# Nanobody recognition of ribonuclease VapC

The target was the bacterial ribonuclease VapC: MIFIDTSAFLAIENRRDAYHKQALAYRDTILQSGLGLITTDYVLDESYTIIRLRAGHAVAVQFGEDIRASRIIQIEYMTSELLEEAWRIFKSFADKEFSFTDCTSFALMEYLHIDTAFTFDGHFSQYGKFIVRP

The starting binder was this nanobody: QVQLQESGGGLVQPGGSLRLSCIASGRISDIYTMGWFRQVPGKERTFVSGIIWDDGDTYYVNSVKGRFTISRDRAKNTVYLQMNSLKPEDTAVYYCAAITGLLGRVYWGQGTQVTVSS

Predicted complex (target, then binder):
Amino acid sequence: MIFIDTSAFLAIENRRDAYHKQALAYRDTILQSGLGLITTDYVLDESYTIIRLRAGHAVAVQFGEDIRASRIIQIEYMTSELLEEAWRIFKSFADKEFSFTDCTSFALMEYLHIDTAFTFDGHFSQYGKFIVRP
Amino acid sequence: QVQLQESGGGLVQPGGSLRLSCIASGRISDIYTMGWFRQVPGKERTFVSGIIWDDGDTYYVNSVKGRFTISRDRAKNTVYLQMNSLKPEDTAVYYCAAITGLLGRVYWGQGTQVTVSS
């Protein structure tokens, strides 16, 4: 399983994203490998909001329909336990600019022993526990 | 619902060229990207090149940039891979792929053998 975050979704969705081609190439590598993708409801919330603001309601709805129809993406919903761990992480890194959504992603990845993130967000590298791809 | 048929493989000398073709049929309206993958026996299938179907924009693995060119003919529902300056390490079975939506389903062709040998 590979974790996918907001920055990767945005790169895939927007043809004008600076990382669009890199994101498609890595997506294609994952698809052929038989590895699944995992994300969270918090990541999707952030993704829908940003896509709606940048590209409009219709584009955001189509993105959501694609995610819901996908057979390769697993969506994990935040539990109270995971949110408490995310809060602990959020408090622990005063010197980093981690969003709370980043912290929920880190908490889930540690909980499920997922070591690799599909992301263009430097925060996943800064956390220091994960392999960042591409 | 998408059927893919590759052709154009064969035996070629190092430095030579081949052109692969892949014809798509069936429910093709949902295709977002098409591309080529390759597989050496005993190893996993690896990405080679892709093309965004509606605008023709292309992307490549670094090892083939400048040597391979992916293109498409929308009227024939066909994607091509022009392979120039072929090396022995390019020897593999080449598979056509079609990907529906942004993170949708992958459909595969049967593969075509490319052999680069002196």

The site centered on a target helix bearing Lys21, Leu24, Arg27, Asp28, Leu31 and Gln32, with Arg15 and a hydrophobic patch around Phe9 and Ile73 nearby. The nanobody approached with its three CDR loops and part of its framework. Its residues are numbered sequentially, not by an antibody scheme.

All structures and outcomes here were computed predictions, with no laboratory measurement behind them. Each candidate was compared with its parent, the best design up to that point.

## 1. T33N + G104P + V106L

Thr33 in CDR1 hydrogen-bonded to target Arg27; in CDR3, Gly104 grazed target Leu31 and Val106 packed against it. The candidate was expected to be a much weaker binder. No reliable pose emerged, and the three mutations' effects could not be separated.

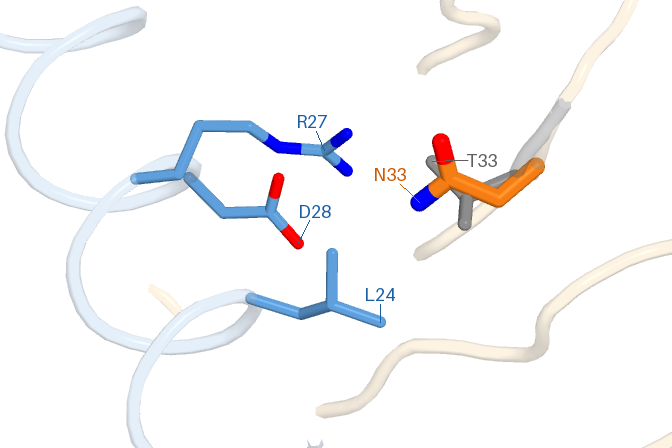
T33N overlaid on the parent's pose near target Leu24, Arg27 and Asp28, with the old side chain gray, the new one orange and target residues blue. Throughout, dashed lines are the polar contacts of just the one model drawn; the text follows the consensus of the predictions, so the two can differ.

## 2. I99K

Ile99 in CDR3 rested against target Leu31. With lysine, predicted affinity decreased sharply, and the binder could not be placed with confidence. A positive charge probably suited neither the nonpolar Leu31 nor the nearby target Arg27.

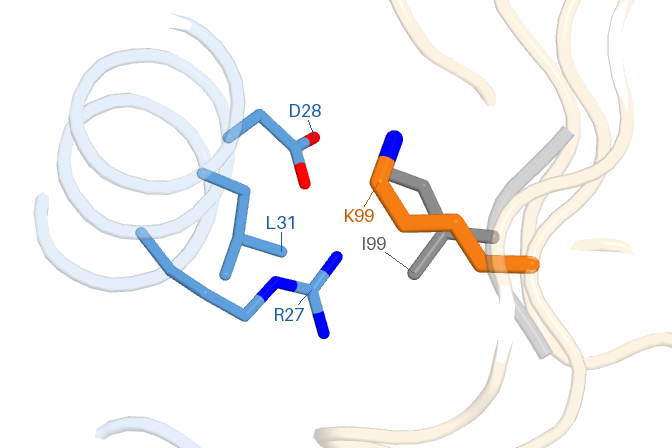
I99K beside target Arg27, Asp28 and Leu31.

## 3. Y32H

Tyr32 in CDR1 lay against target Leu24. Histidine brought a large predicted gain, making this candidate the parent.

His32 only brushed target Arg27, but contacts shifted elsewhere. Binder Asp57 switched its salt bridge from Lys21 to Arg15, Tyr59 gained a hydrogen bond to Arg27, and Ile99 reached Asp28, while Arg45 lost a backbone hydrogen bond to Gln32. The smaller ring may have let the binder settle differently.

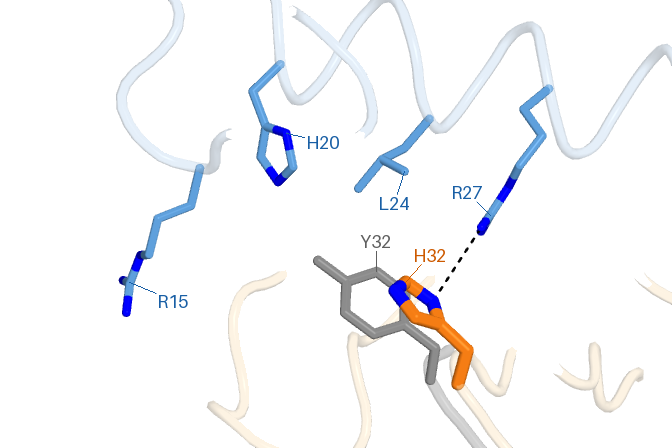
Y32H with target Arg15, His20, Leu24 and Arg27.

## 4. D57I + T58L + G101P

In CDR2, Asp57 paired with target Arg15 and Thr58 made a backbone hydrogen bond to Lys21; Gly101 in CDR3 skimmed Arg27. Together the mutations were predicted to destabilize the complex severely. No dependable pose remained. The lost charge or a stiffened CDR3 could have contributed.

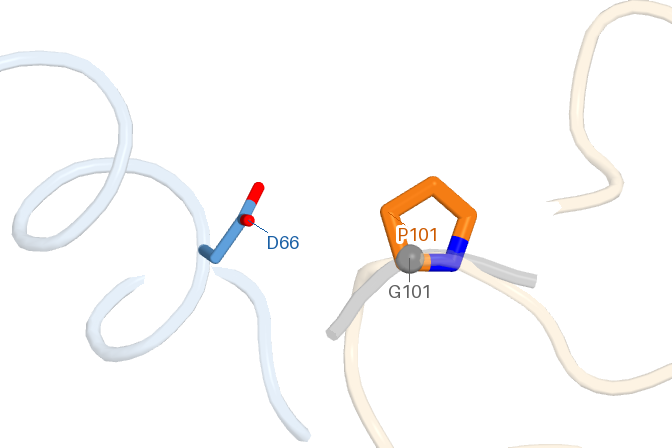
G101P overlaid on the parent's pose near target Asp66.

## 5. I52F + Y59W + L102D

In CDR2, Ile52 touched target Leu24, while Tyr59 lay along Lys21, Leu24, Ala25 and Asp28, hydrogen-bonding to Arg27 and Asp28. Leu102 in CDR3 contacted Ile12 and Asp66 and made a backbone hydrogen bond to Arg27.

A large predicted loss followed, with no trustworthy pose. Crowding by larger rings and repulsion between binder Asp102 and target Asp66 were both plausible causes.

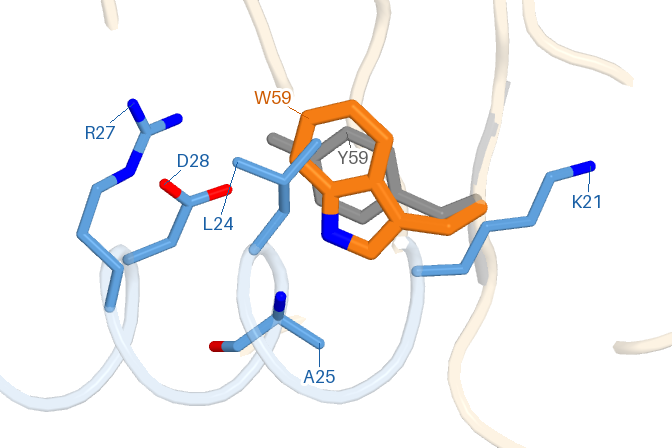
Y59W overlaid on the parent's pose beside target Lys21, Leu24, Ala25, Arg27 and Asp28.

## 6. Y59L

Here Tyr59, with its packing and hydrogen bonds along the target helix, was changed alone. Leucine was expected to hurt badly. The pose became uncertain, suggesting that an aliphatic side chain could not replace a flat ring tipped with a hydroxyl.

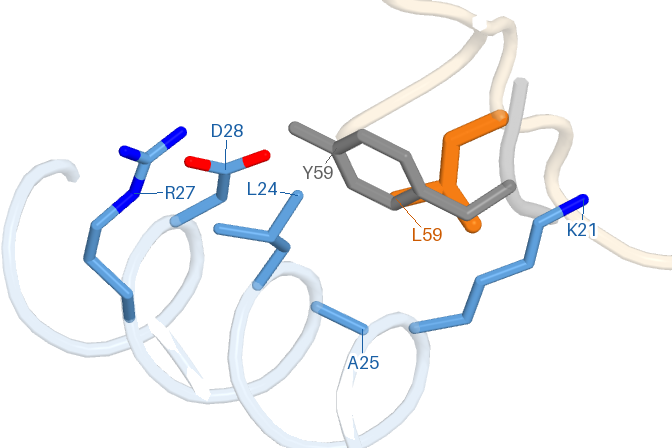
Y59L beside target Lys21, Leu24, Ala25, Arg27 and Asp28.

## 7. L103F

Leu103 in CDR3 nestled against target Phe9, Arg27 and Ile73, with a backbone hydrogen bond to Ser70. Predicted affinity increased with phenylalanine, and the mutation joined Y32H in the parent.

Phe103 kept those contacts and also reached target Ile4, Ile12, Leu37 and Ile67. The ring apparently filled a hydrophobic pocket that leucine had only partly occupied.

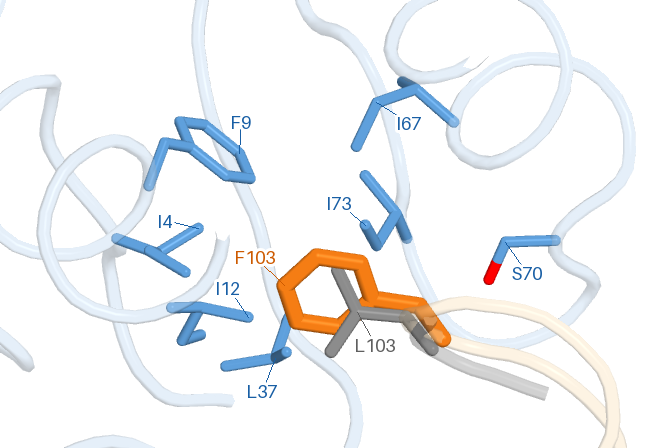
L103F among target Ile4, Phe9, Ile12, Leu37, Ile67, Ser70 and Ile73.

## 8. H32E

His32 made only glancing contact with target Arg27. The glutamate candidate was expected to be a weaker binder.

Glu32 formed a salt bridge with Arg27, but binder Asp57 lost its bridge to Arg15 and Tyr59 its hydrogen bond to Arg27. The new ion pair perhaps failed to repay the rearrangement and the cost of shedding water.

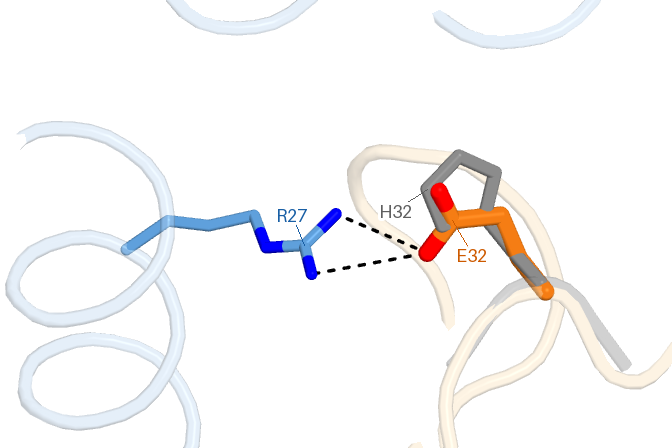
H32E beside target Arg27.

## 9. D55N

Asp55 in CDR2 formed a salt bridge with target Arg15. Its neutral counterpart was predicted to destabilize the complex. Asn55 still touched Arg15, but without the ion pair. Because the two side chains are similar in shape, charge was probably what mattered.

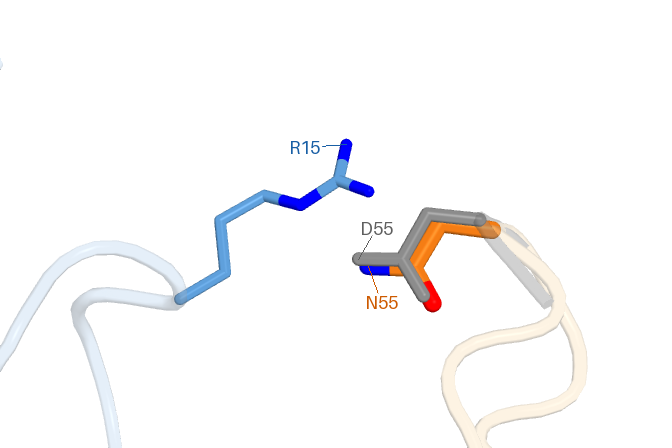
D55N beside target Arg15.

## 10. I99L

Ile99 contacted target Asp28 and Leu31. Its isomer leucine produced a predicted loss. Leu99 kept Leu31 but traded Asp28 for Arg27, and binder Asp57 lost its bridge to Arg15. Taken with the lysine result, this suggested a position sensitive to shape as well as polarity.

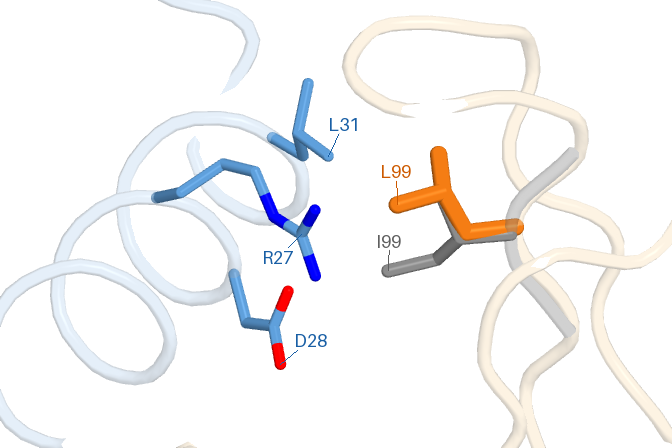
I99L beside target Arg27, Asp28 and Leu31.

## 11. G104L

Gly104 lay at the edge of target Leu31. When it became leucine, predicted affinity decreased steeply.

Leu104 packed against target Ala69 and made a main-chain hydrogen bond with Arg71, while binder Ile52 reached His20 and Ile99 shifted from Asp28 to Arg27. However, binder Tyr59 lost its bond to Arg27 and Leu102 left Asp66. Glycine may have permitted a loop shape that larger residues disturbed.

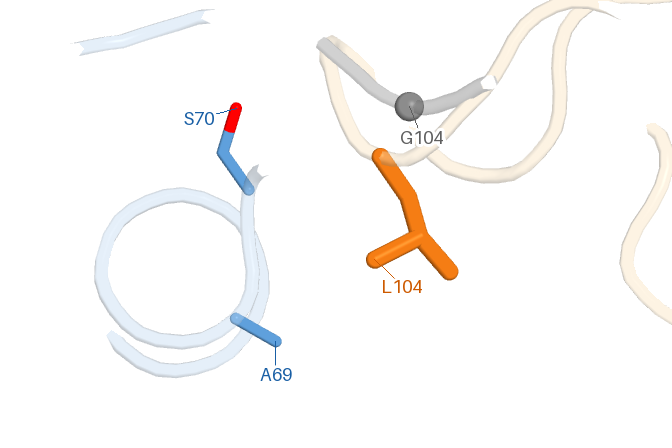
G104L near target Ala69 and Ser70.

## 12. Y59G

This mutation removed the Tyr59 side chain that spanned the target helix from Lys21 to Asp28. The candidate was expected to be a far weaker binder. As with leucine, no convincing pose was found, again pointing to the ring and hydroxyl as an anchor.

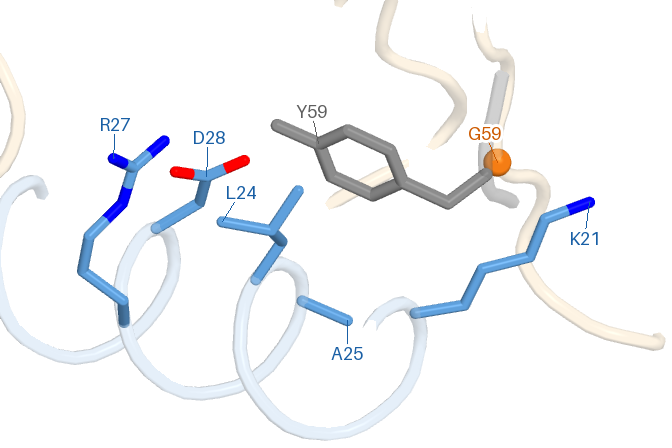
Y59G beside target Lys21, Leu24, Ala25, Arg27 and Asp28.

## 13. F103T

Phe103 occupied the target pocket that included Phe9, Ile12 and Ile73. Threonine caused a large predicted loss and left the pose unresolved. Small and polar, it presumably left the pocket empty, consistent with a preference for phenylalanine over leucine, and leucine over threonine.

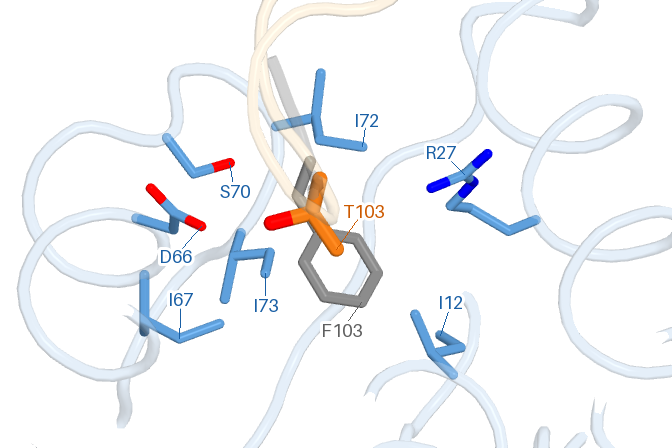
F103T among target Ile12, Arg27, Asp66, Ile67, Ser70, Ile72 and Ile73.

## 14. I52V + T100E + V106M

Ile52 packed against target Leu24 and Val106 against Leu31, whereas Thr100 in CDR3 had no stable partner. The combination was expected to help, and all three mutations entered the parent.

Met106 extended across target Leu31 and Gln32, Val52 only grazed Leu24, and Glu100 made no lasting contact. Binder Asp55 added packing against Arg15, while Tyr59 lost its bond to Arg27 and Ile99 left Asp28. Methionine's reach offered one explanation, but no mutation was tested alone.

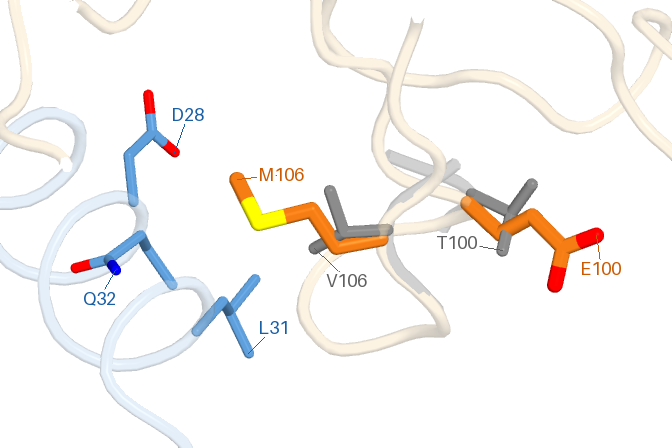
V106M and T100E, shown with target Asp28, Leu31 and Gln32.

## 15. G101P

Gly101 lightly touched target Arg27 and Asp66. Proline, introduced alone this time, was predicted to destabilize the complex greatly.

Pro101 still grazed Asp66, but binder Leu102 lost its backbone hydrogen bond to that residue. Phe103 exchanged target Ile67 for Phe118, and Asp55 packed less against Arg15. New contacts from binder Ile99 to Asp28 and Leu102 to Ile67 apparently did not compensate. Proline's rigid backbone probably distorted the loop.

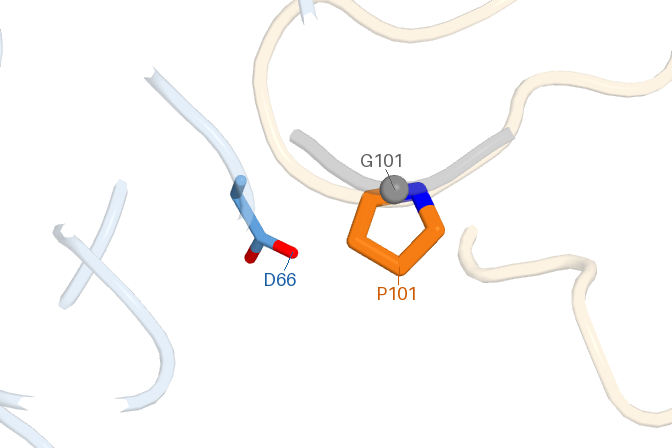
G101P near target Asp66.

## The final design

The best design was candidate 14, carrying Y32H + I52V + T100E + L103F + V106M. Its interface was confidently modelled, and it was expected to be a much stronger binder than the start.

Its sequence was: QVQLQESGGGLVQPGGSLRLSCIASGRISDIHTMGWFRQVPGKERTFVSGIVWDDGDTYYVNSVKGRFTISRDRAKNTVYLQMNSLKPEDTAVYYCAAIEGLFGRMYWGQGTQVTVSS

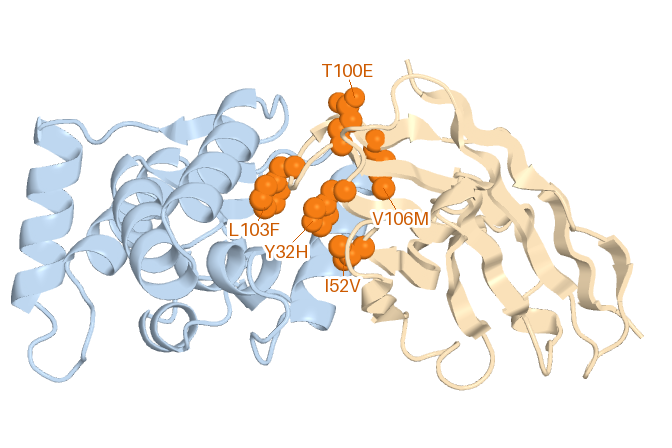
The final complex, with the target pale blue, the binder pale orange and side chains differing from the start as orange spheres.

## What the predictions favored

The predictions favored two aromatic anchors on the binder: Phe103 in the target's hydrophobic pocket, and Tyr59 along its helix, hydrogen-bonded to Asp28. They also favored a negative charge at binder position 55 opposite Arg15, isoleucine at 99 against Leu31, and histidine over tyrosine or glutamate at 32. Val52, Glu100 and Met106 were supported only as a group.

Binder Thr33, Thr58 and Leu102 supplied hydrogen bonds, and framework residues Phe37, Arg45, Phe47 and Trp108 covered the helix from Ala25 to Gln32, though none was varied alone.

The predictions argued against shrinking either anchor, neutralizing Asp55, charging position 99, or replacing the CDR3 glycines with proline at 101 or leucine at 104. A new salt bridge or hydrogen bond did not guarantee a predicted gain when neighboring contacts shifted with it.